Q: A tryptophan near the end of a helix stands out at this site on bacterial oligoribonuclease, an enzyme that degrades very short RNAs. The binder is a nanobody.
Target: MKKEKPTPAYVWFDTEYTTLELENARLLQVAAMITDRDLERLHPPEEDFNRCVRLPRNAGLSSWVKRNLAGLIERCRGPEAVPADEIDGLLCDYIDRWLGLPKDEIELRPVLAGNSIHADWFLARRFCPAFLTRMHYRLLDVSALKIQWKDRGEGEELNKSDPQQVARYFPEADVDRAAEHDALYDIKASAAELAYYRERFGI
Starting binder: QVQLQESGGGLVQAGGSLRLSCAASGNIYYFNRLGWYRQAPGKEREFVAGISWRRTKYADSVKGRFTISRDNAKNTVYLQMNSLKPEDTAVYYCAARRVVNGETYWGQGTQVTVSS

Modelled complex:
């Protein structure tokens, strides 16, 4: 026996959506990337999952969404938008392509990772249930580490708006500029933030 | 499912150079870890160099002297070995790992002998 079982991958996952009332939210963007636990990519950066989701012209939008996500809304109403009921299948194809068929052993399933990942998990339960059957039931929420770091009161937070700091802590990010309110940038920033806290906490 | 075939080994004097090639039967674009390992007589197989899509890694003992590269169009991984020392004498193995099944594929090895 020369081979060891691989450790589970992390699926970095983030969504943009229309409201904090998650029961009523519509998806606007879904982004994902896959790393190992050491934050090395398990697919080329060109293969990052990034889709905007079709939004009906008559969908109600809050003032904040209209002001802060205007470019995304335009894309969600344009020709590149994917119907909401197709996102689950596309995510499944992406996972299956890079991680293989669903694992019988729960401990080999990838772990969903990000900031405040419970919100994205809730939306995935509504919109992407087959995708979630491929995931471990536990979540890697970088926001839990953020809380612990802030409670110490002794250090600065990582500047996630600075792509050079993101690249410093997550060199595999392949980013050269920030993209505010962009789920694809945000998952790379979340991975960098995990690396930052690992260094701060010695873990 | 993928076959790896090394070439370019041989006998070389200390201080010399040698280039190893590893031809793959499949599309190496999909391999997240490509690399070279070596095994000297009576010793365990050890890591030499590795390459992903964006990054290279080297064992401390070869850093600065060896360079790994990949040519996806030719489905080939290379190891350029410069400033060779007698302690570099070993059988060199090409290795490839594809995420889909978690398996590592190995070549049969090529002998590198560095004489003093």
């Amino acid at each position: 026996m020369k081979k060891e079982k691989p450790t589970p991958a992390y699926v970095w996952f983030d969504t943009e959506y229309t409201t904090l009332e998650l029961e009523n939210a519509r998806l606007l963007q879904v982004a994902a990337m896959i790393t190992d636990r050491d934050l090395e990519r398990l697919h080329p950066p060109e293969e990052d999952f990034n889709r905007c989701v079709r939004l009906p012209r008559n969908a109600g939008l809050s003032s904040w969404v209209k002001r802060n996500l205007a470019g995304l809304i335009e894309r969600c109403r344009g020709p590149e938008a994917v119907p909401a009921d197709e996102i689950d299948g596309l995510l499944c194809d992406y996972i299956d392509r890079w991680l293989g068929l669903p694992k019988d052993e729960i401990e080999l399933r990838p772990v969903l990772a990000g900031n405040s990942i419970h919100a994205d998990w809730f939306l995935a339960r509504r919109f992407c249930p087959a995708f979630l059957t491929r995931m471990h039931y536990r979540l890697l929420d970088v926001s839990a580490l953020k809380i612990q770091w802030k409670d110490r009161g002794e250090g600065e937070e990582l500047n996630k708006s600075d792509p050079q700091q993101v690249a410093r802590y997550f060199p595999e990010a392949d980013v050269d500029r920030a993209a505010e309110h962009d789920a694809l940038y945000d998952i790379k920033a979340s991975a960098a933030e995990l690396a930052y806290y690992r260094e701060r906490f010695g873990i | 499912q993928v076959q790896l075939q090394e070439s370019g080994g041989g006998l070389v004097q200390a201080g010399g150079s040698l280039r190893l090639s590893c031809a793959a039967s499949g599309n190496i674009y999909y391999f997240n870890r490509l690399g070279w390992y070596r095994q000297a007589p009576g010793k365990e197989r050890e890591f030499v160099a590795g390459i992903s899509w964006r990054r290279t890694k080297y064992a401390d003992s070869v850093k600065g002297r060896f360079t790994i590269s990949r040519d996806n169009a030719k489905n080939t991984v290379y190891l350029q070995m410069n400033s060779l020392k007698p302690e570099d004498t070993a059988v060199y193995y090409c290795a490839a790992r594809r995420v889909v099944n978690g398996e590592t594929y190995w070549g049969q090895g090529t002998q590198v002998t560095v004489s003093s």
How should I read the trials?

A: Structures and binding effects alike are computed, not measured. Each trial makes swaps in the binder and is compared with the baseline, the best design so far. Numbering is sequential along each chain, with no antibody scheme. That tryptophan is the target's W98, beside loops carrying prolines and glutamates.

Q: What happens with N32Q in CDR1 and R98F in CDR3?

A: Predicted affinity increases, and both swaps enter the baseline. N32 only grazes the target's R41 and L42, whereas Q32 rests on L42 and hydrogen bonds to the backbone of the target's W98, plausibly thanks to its longer reach. Neither side chain at binder position 98 makes a lasting contact, and the two effects cannot be separated.

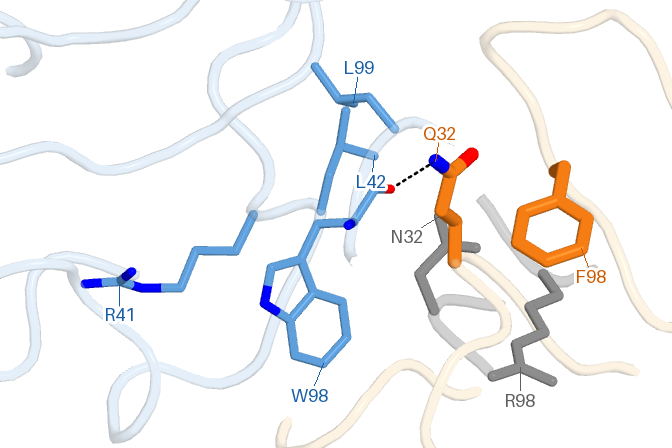
N32Q and R98F by the target's R41, L42, W98 and L99, with old side chains gray, new ones orange and target residues blue. In every panel, a dashed line is a polar contact in that particular model; the description keeps to bonds found in a majority of the models.

Q: How about R54K in CDR2 with E103L in CDR3?

A: The pair falls far behind in the prediction, with no reliable binding position. R54 lies against the target's P45 and forms salt bridges with E46 and D174, while the binder's E103 only brushes the target's K3. Lysine keeps the charge but may not reproduce arginine's broad contacts in this arrangement.

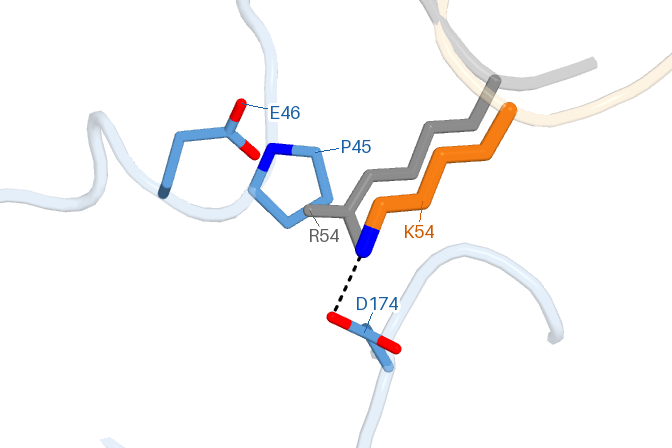
R54K near the target's P45, E46 and D174.

Q: And Y30E and R33S in CDR1, with R54L?

A: Predicted affinity decreases sharply, and the model cannot place the binder confidently. The swaps remove Y30's ring from the target's W98, R33's salt bridges to its D36 and E40, and R54's to its E46 and D174. Losing two positive charges and adding a negative one probably suits this acidic surface poorly.

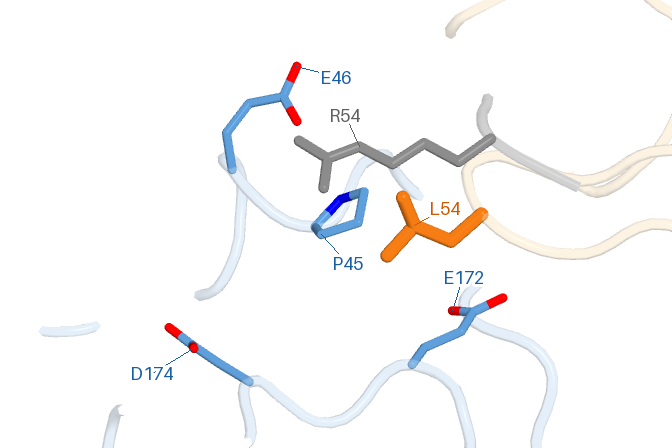
R54L beside the target's P45, E46, E172 and D174.

Q: What do Y29R and Y30P in CDR1 do with N101D in CDR3?

A: They underperform badly in silico, leaving the pose uncertain. In the baseline, Y29 touches the target's P44 and W98 and hydrogen bonds to its E47, Y30 also meets W98, and N101 hydrogen bonds to the target's K103. Removing both rings is a plausible cause, and proline may also distort the loop.

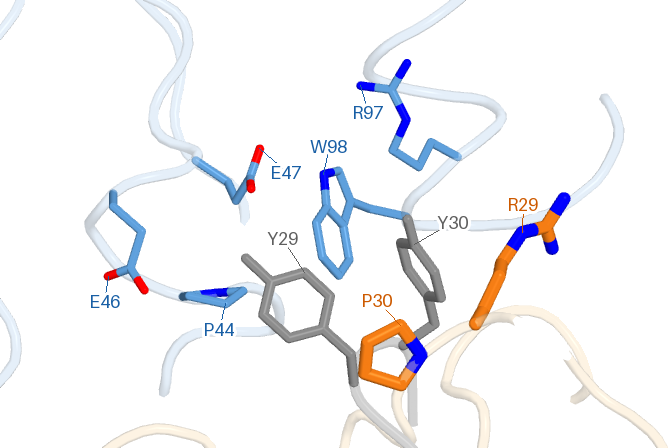
Y29R and Y30P overlaid by the target's P44, E46, E47, R97 and W98.

Q: Suppose the swaps are Y30F and R33Y?

A: The predicted effect is strongly negative, and no dependable pose emerges. F30 keeps a ring that could meet the target's W98, but tyrosine cannot replace R33's salt bridges to the target's D36 and E40. Charge may matter in this arrangement, though Y30's lost hydroxyl is not ruled out.

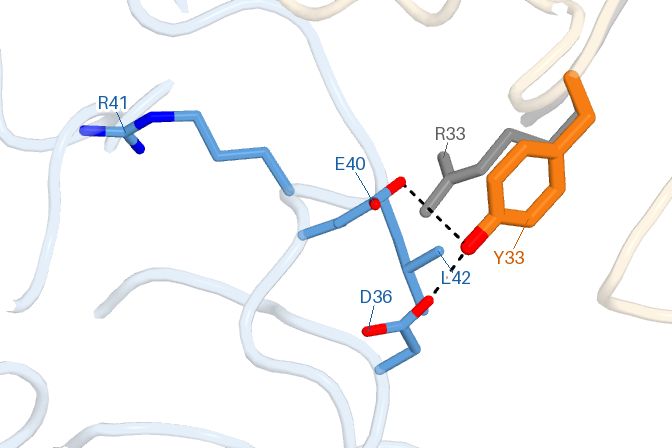
R33Y near the target's D36, E40, R41 and L42.

Q: What about R55K in CDR2, with R97D and G102A in CDR3?

A: This variant is far inferior by the score and has no trustworthy pose. R55 sits against the target's P171 and pairs with its E172. The binder's R97 pairs with the target's E4, whose backbone hydrogen bonds to the binder's G102. Aspartate could repel E4, though any of the swaps may contribute.

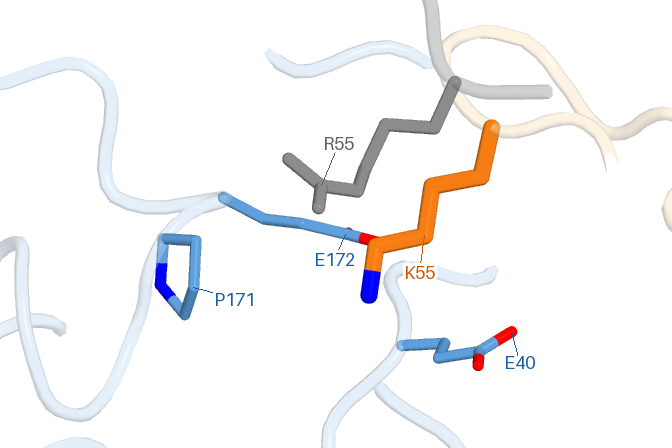
R55K by the target's E40, P171 and E172.

Q: Take R54K and E103L together with R97Y and V100G in CDR3.

A: The combination outperforms the baseline in silico and replaces it. The binder shifts. Its V100 had rested on the target's L99, and its G100 now makes a backbone hydrogen bond to the target's K103. The binder's W53 and F98 both gain contact with the target's W98. Meanwhile R33 and position 97 lose their salt bridges, and K54 and L103 scarcely reach the target.

Since R54K and E103L fare poorly as a pair, the difference lies in adding R97Y, V100G or both. Glycine may let CDR3 settle differently.

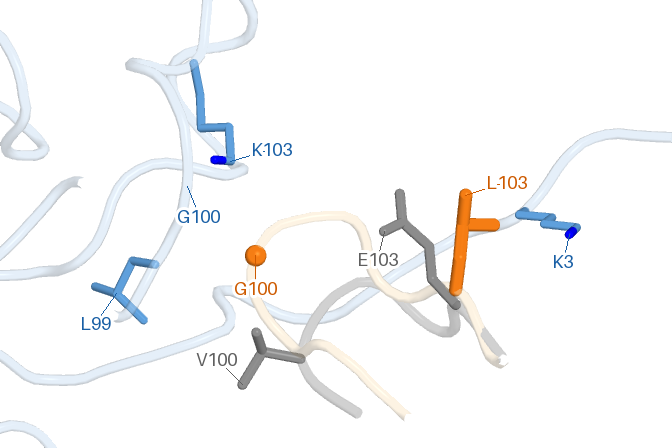
V100G and E103L, superposed, near the target's K3, L99, G100 and K103.

Q: What follows from Y29S, Y30L, F98Y and G100D?

A: Predicted affinity drops steeply, with no convincing pose. The binder's Y29, Y30 and F98 all touch the target's W98, so these swaps alter that whole aromatic cluster. Serine is probably too short to retain Y29's hydrogen bond to the target's E47, and aspartate restricts the backbone where glycine meets the target's K103.

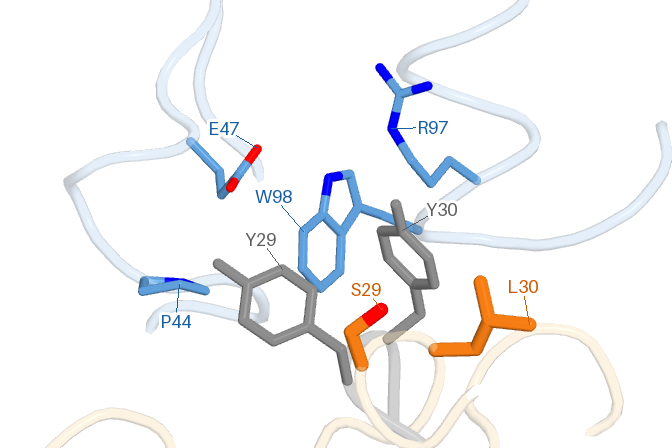
Y29S and Y30L overlaid by the target's P44, E47, R97 and W98.

Q: How do R55P, G100V and N101D fare?

A: They come out far behind in the prediction. P55 gives up R55's salt bridges to the target's E40 and E172, and D101, like N101, makes no persistent contact. Valine touches the target's G100 in place of glycine's bond to its K103. The binder moves, pulling W53 and F98 off the target's W98, which suggests that the previous arrangement depends on glycine.

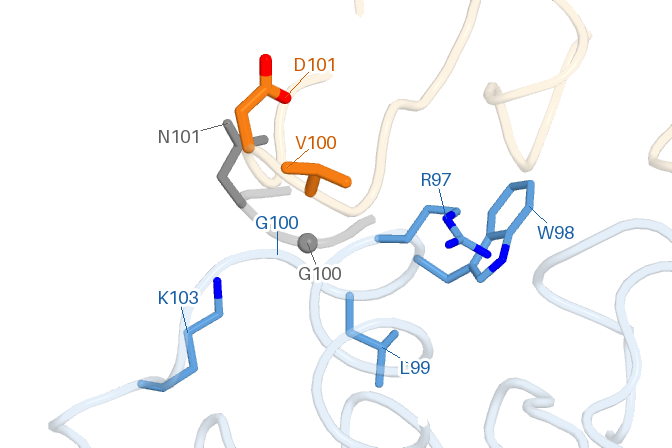
G100V and N101D near the target's R97, W98, L99, G100 and K103.

Q: And I28L in CDR1, with R55G and N101D?

A: This design is superior by the score, so all three swaps carry forward. None of the new residues holds a steady contact, and R55's salt bridges disappear. However, the binder's W53 trades the target's L42 and W98 for its R41, P45 and E172. Glycine may free CDR2 to seat that ring better. Evidently R55's charge is dispensable and D101 is tolerated here.

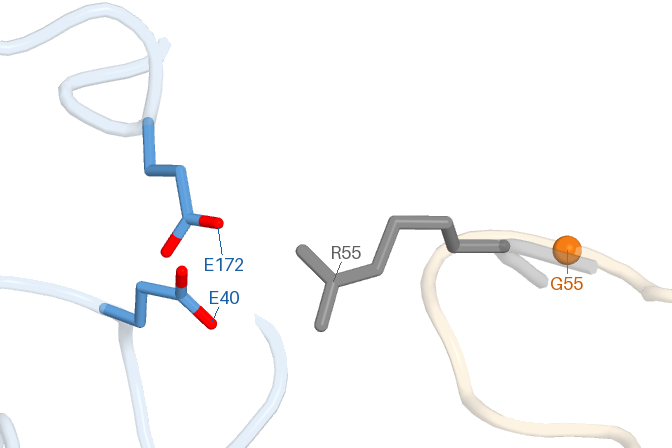
R55G beside the target's E40 and E172.

Q: What is the result of Y29S, W53Y, K54R and G102K?

A: The predicted effect is heavily negative, and placement becomes unreliable. In this baseline, W53 spans the target's R41, H43, P44, P45 and E172, while K54 pairs with its E40 and E172. Tyrosine offers less surface, and Y29's contacts are at stake too. The binder's G102 only skims the target's P6, so contacts say little about that swap.

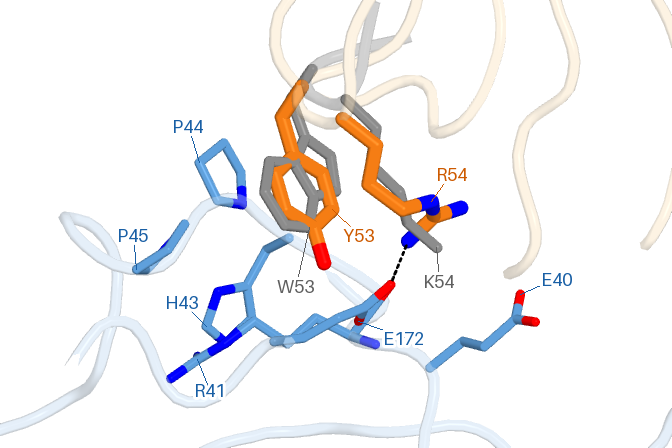
W53Y and K54R by the target's E40, R41, H43, P44, P45 and E172.

Q: Consider Y29R, F98R and G102D, with S52T in CDR2.

A: They underperform by a wide margin in silico, despite new salt bridges from R29 to the target's E47 and from D102 to its K5. The binder's R98 touches the same residues as F98, and T52 stays out of contact. But the pose shifts, position 29 leaves the target's W98, and the binder's G100 loses its bond to the target's K103. Added charge pairs apparently do not compensate.

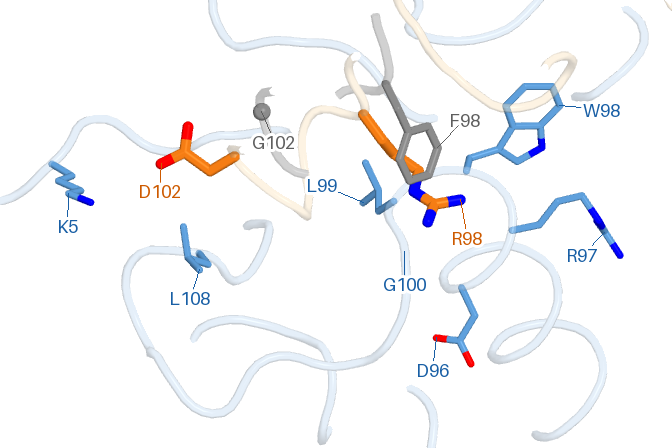
F98R and G102D near the target's K5, D96, R97, W98, L99, G100 and L108.

Q: Where do Y29L, K54S, F98Q and V99L lead?

A: Predicted affinity decreases greatly, and the model finds no credible pose. Two rings that meet the target's W98 are gone, along with K54's charge. The binder's V99, which rests on the target's L42, also grows bulkier. With so much changed, no single cause stands out.

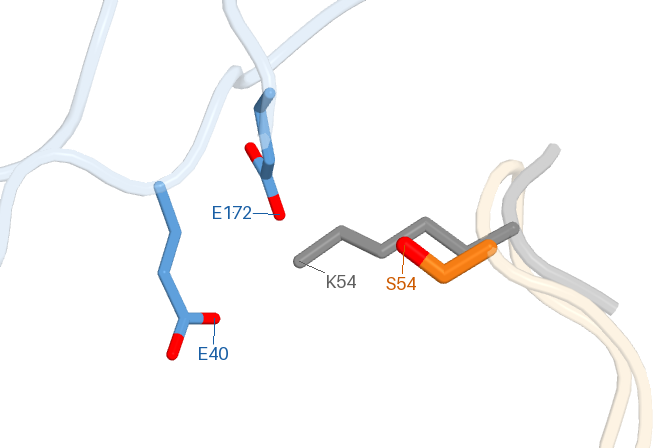
K54S overlaid by the target's E40 and E172.

Q: What about W53F and F98L?

A: The pair is markedly inferior by the score. F53 keeps the target's R41, H43 and P44 but misses its P45 and E172. L98 only grazes the target's W98 and G100, where F98 sits firmly. The binder shifts, losing the links from its K54 to the target's E172 and from its G100 to the target's K103. Both smaller side chains seem to underfill their places.

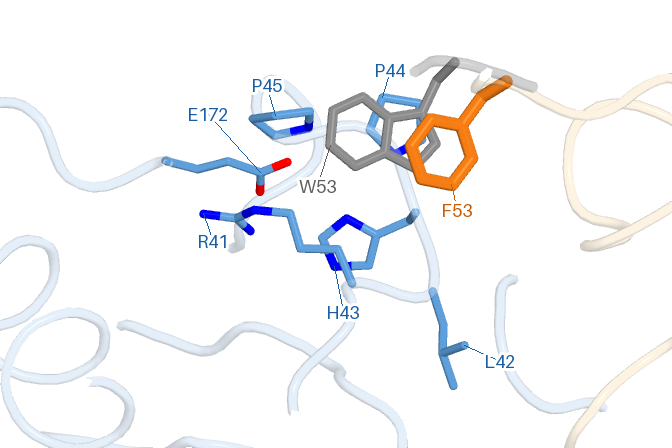
W53F against the target's R41, L42, H43, P44, P45 and E172.

Q: How does the binder respond to Q32N, S52T, K54S and F98W?

A: It lands well behind in the prediction. N32 preserves Q32's contacts with the target's L42, T52 gains a hydrogen bond to its E40, and S54 replaces salt bridges with hydrogen bonds to its R41 backbone and E172. The new tryptophan keeps only the target's G100, and W53 loses the target's P45 and E172. Extra hydrogen bonds seem a poor exchange for charge pairing and ring contact.

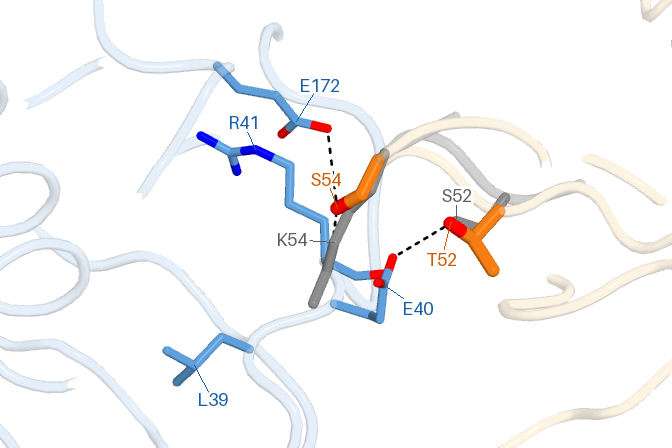
K54S and S52T, superposed, near the target's L39, E40, R41 and E172.

Q: And Q32I, W53E and G100Q?

A: Predicted affinity falls a long way, with no secure pose. Isoleucine's side chain cannot make Q32's hydrogen bond to the backbone of the target's L42. Glutamate replaces W53's broad ring with a negative charge near the target's E172, and glutamine removes glycine's flexibility. Any of these could hurt.

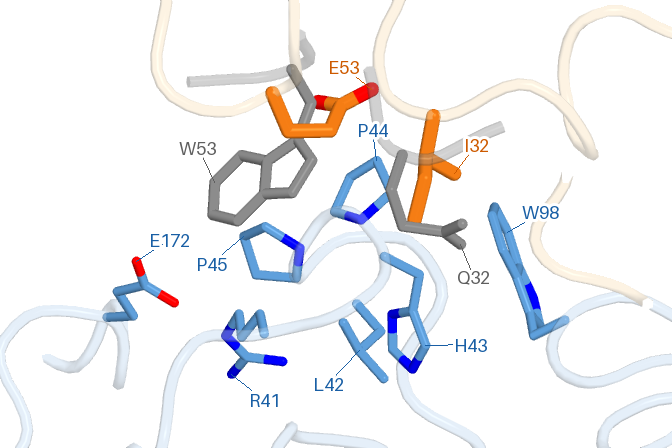
W53E and Q32I overlaid by the target's R41, L42, H43, P44, P45, W98 and E172.

Q: What happens with Y29M and Y30T?

A: They underperform severely in silico, and the pose is again uncertain. Y29 hydrogen bonds to the target's E47, Y30 lies against the target's R97, and both meet its W98. Methionine and threonine offer no flat ring, suggesting that at least one of these tyrosines matters greatly.

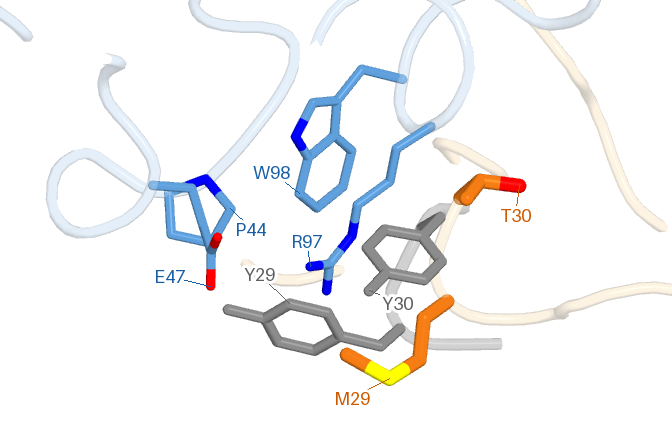
Y29M and Y30T by the target's P44, E47, R97 and W98.

Q: Which design is best overall?

A: The one carrying I28L, N32Q, R54K, R55G, R97Y, R98F, V100G, N101D and E103L. It comes out far ahead of the start in the prediction, with a confidently modelled interface.
Final binder: QVQLQESGGGLVQAGGSLRLSCAASGNLYYFQRLGWYRQAPGKEREFVAGISWKGTKYADSVKGRFTISRDNAKNTVYLQMNSLKPEDTAVYYCAAYFVGDGLTYWGQGTQVTVSS

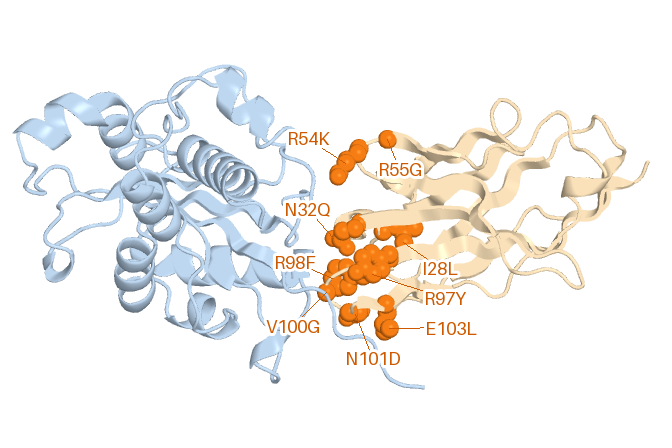
The final complex, with the target pale blue, the binder pale orange and side chains that differ from the start as orange spheres.

Q: What does this target want from a binder?

A: The predictions favor aromatic rings around the target's W98, supplied by the binder's Y29, Y30 and F98, with Y29 also hydrogen bonding to the target's E47. They favor tryptophan at binder position 53, spread over the target's R41, H43, P44, P45 and E172, and lysine at 54, pairing with the target's E40 and E172. The target's L42 takes a polar Q32 at its backbone and a compact V99 against it. Glycine suits binder position 100, whose backbone bonds to the target's K103, and is accepted at 55.

Since swaps always come in groups, these preferences are inferences. The predictions argue against shrinking the rings, enlarging the binder's G100, removing the positive charge at 54, or chasing extra salt bridges and hydrogen bonds at the expense of aromatic contact.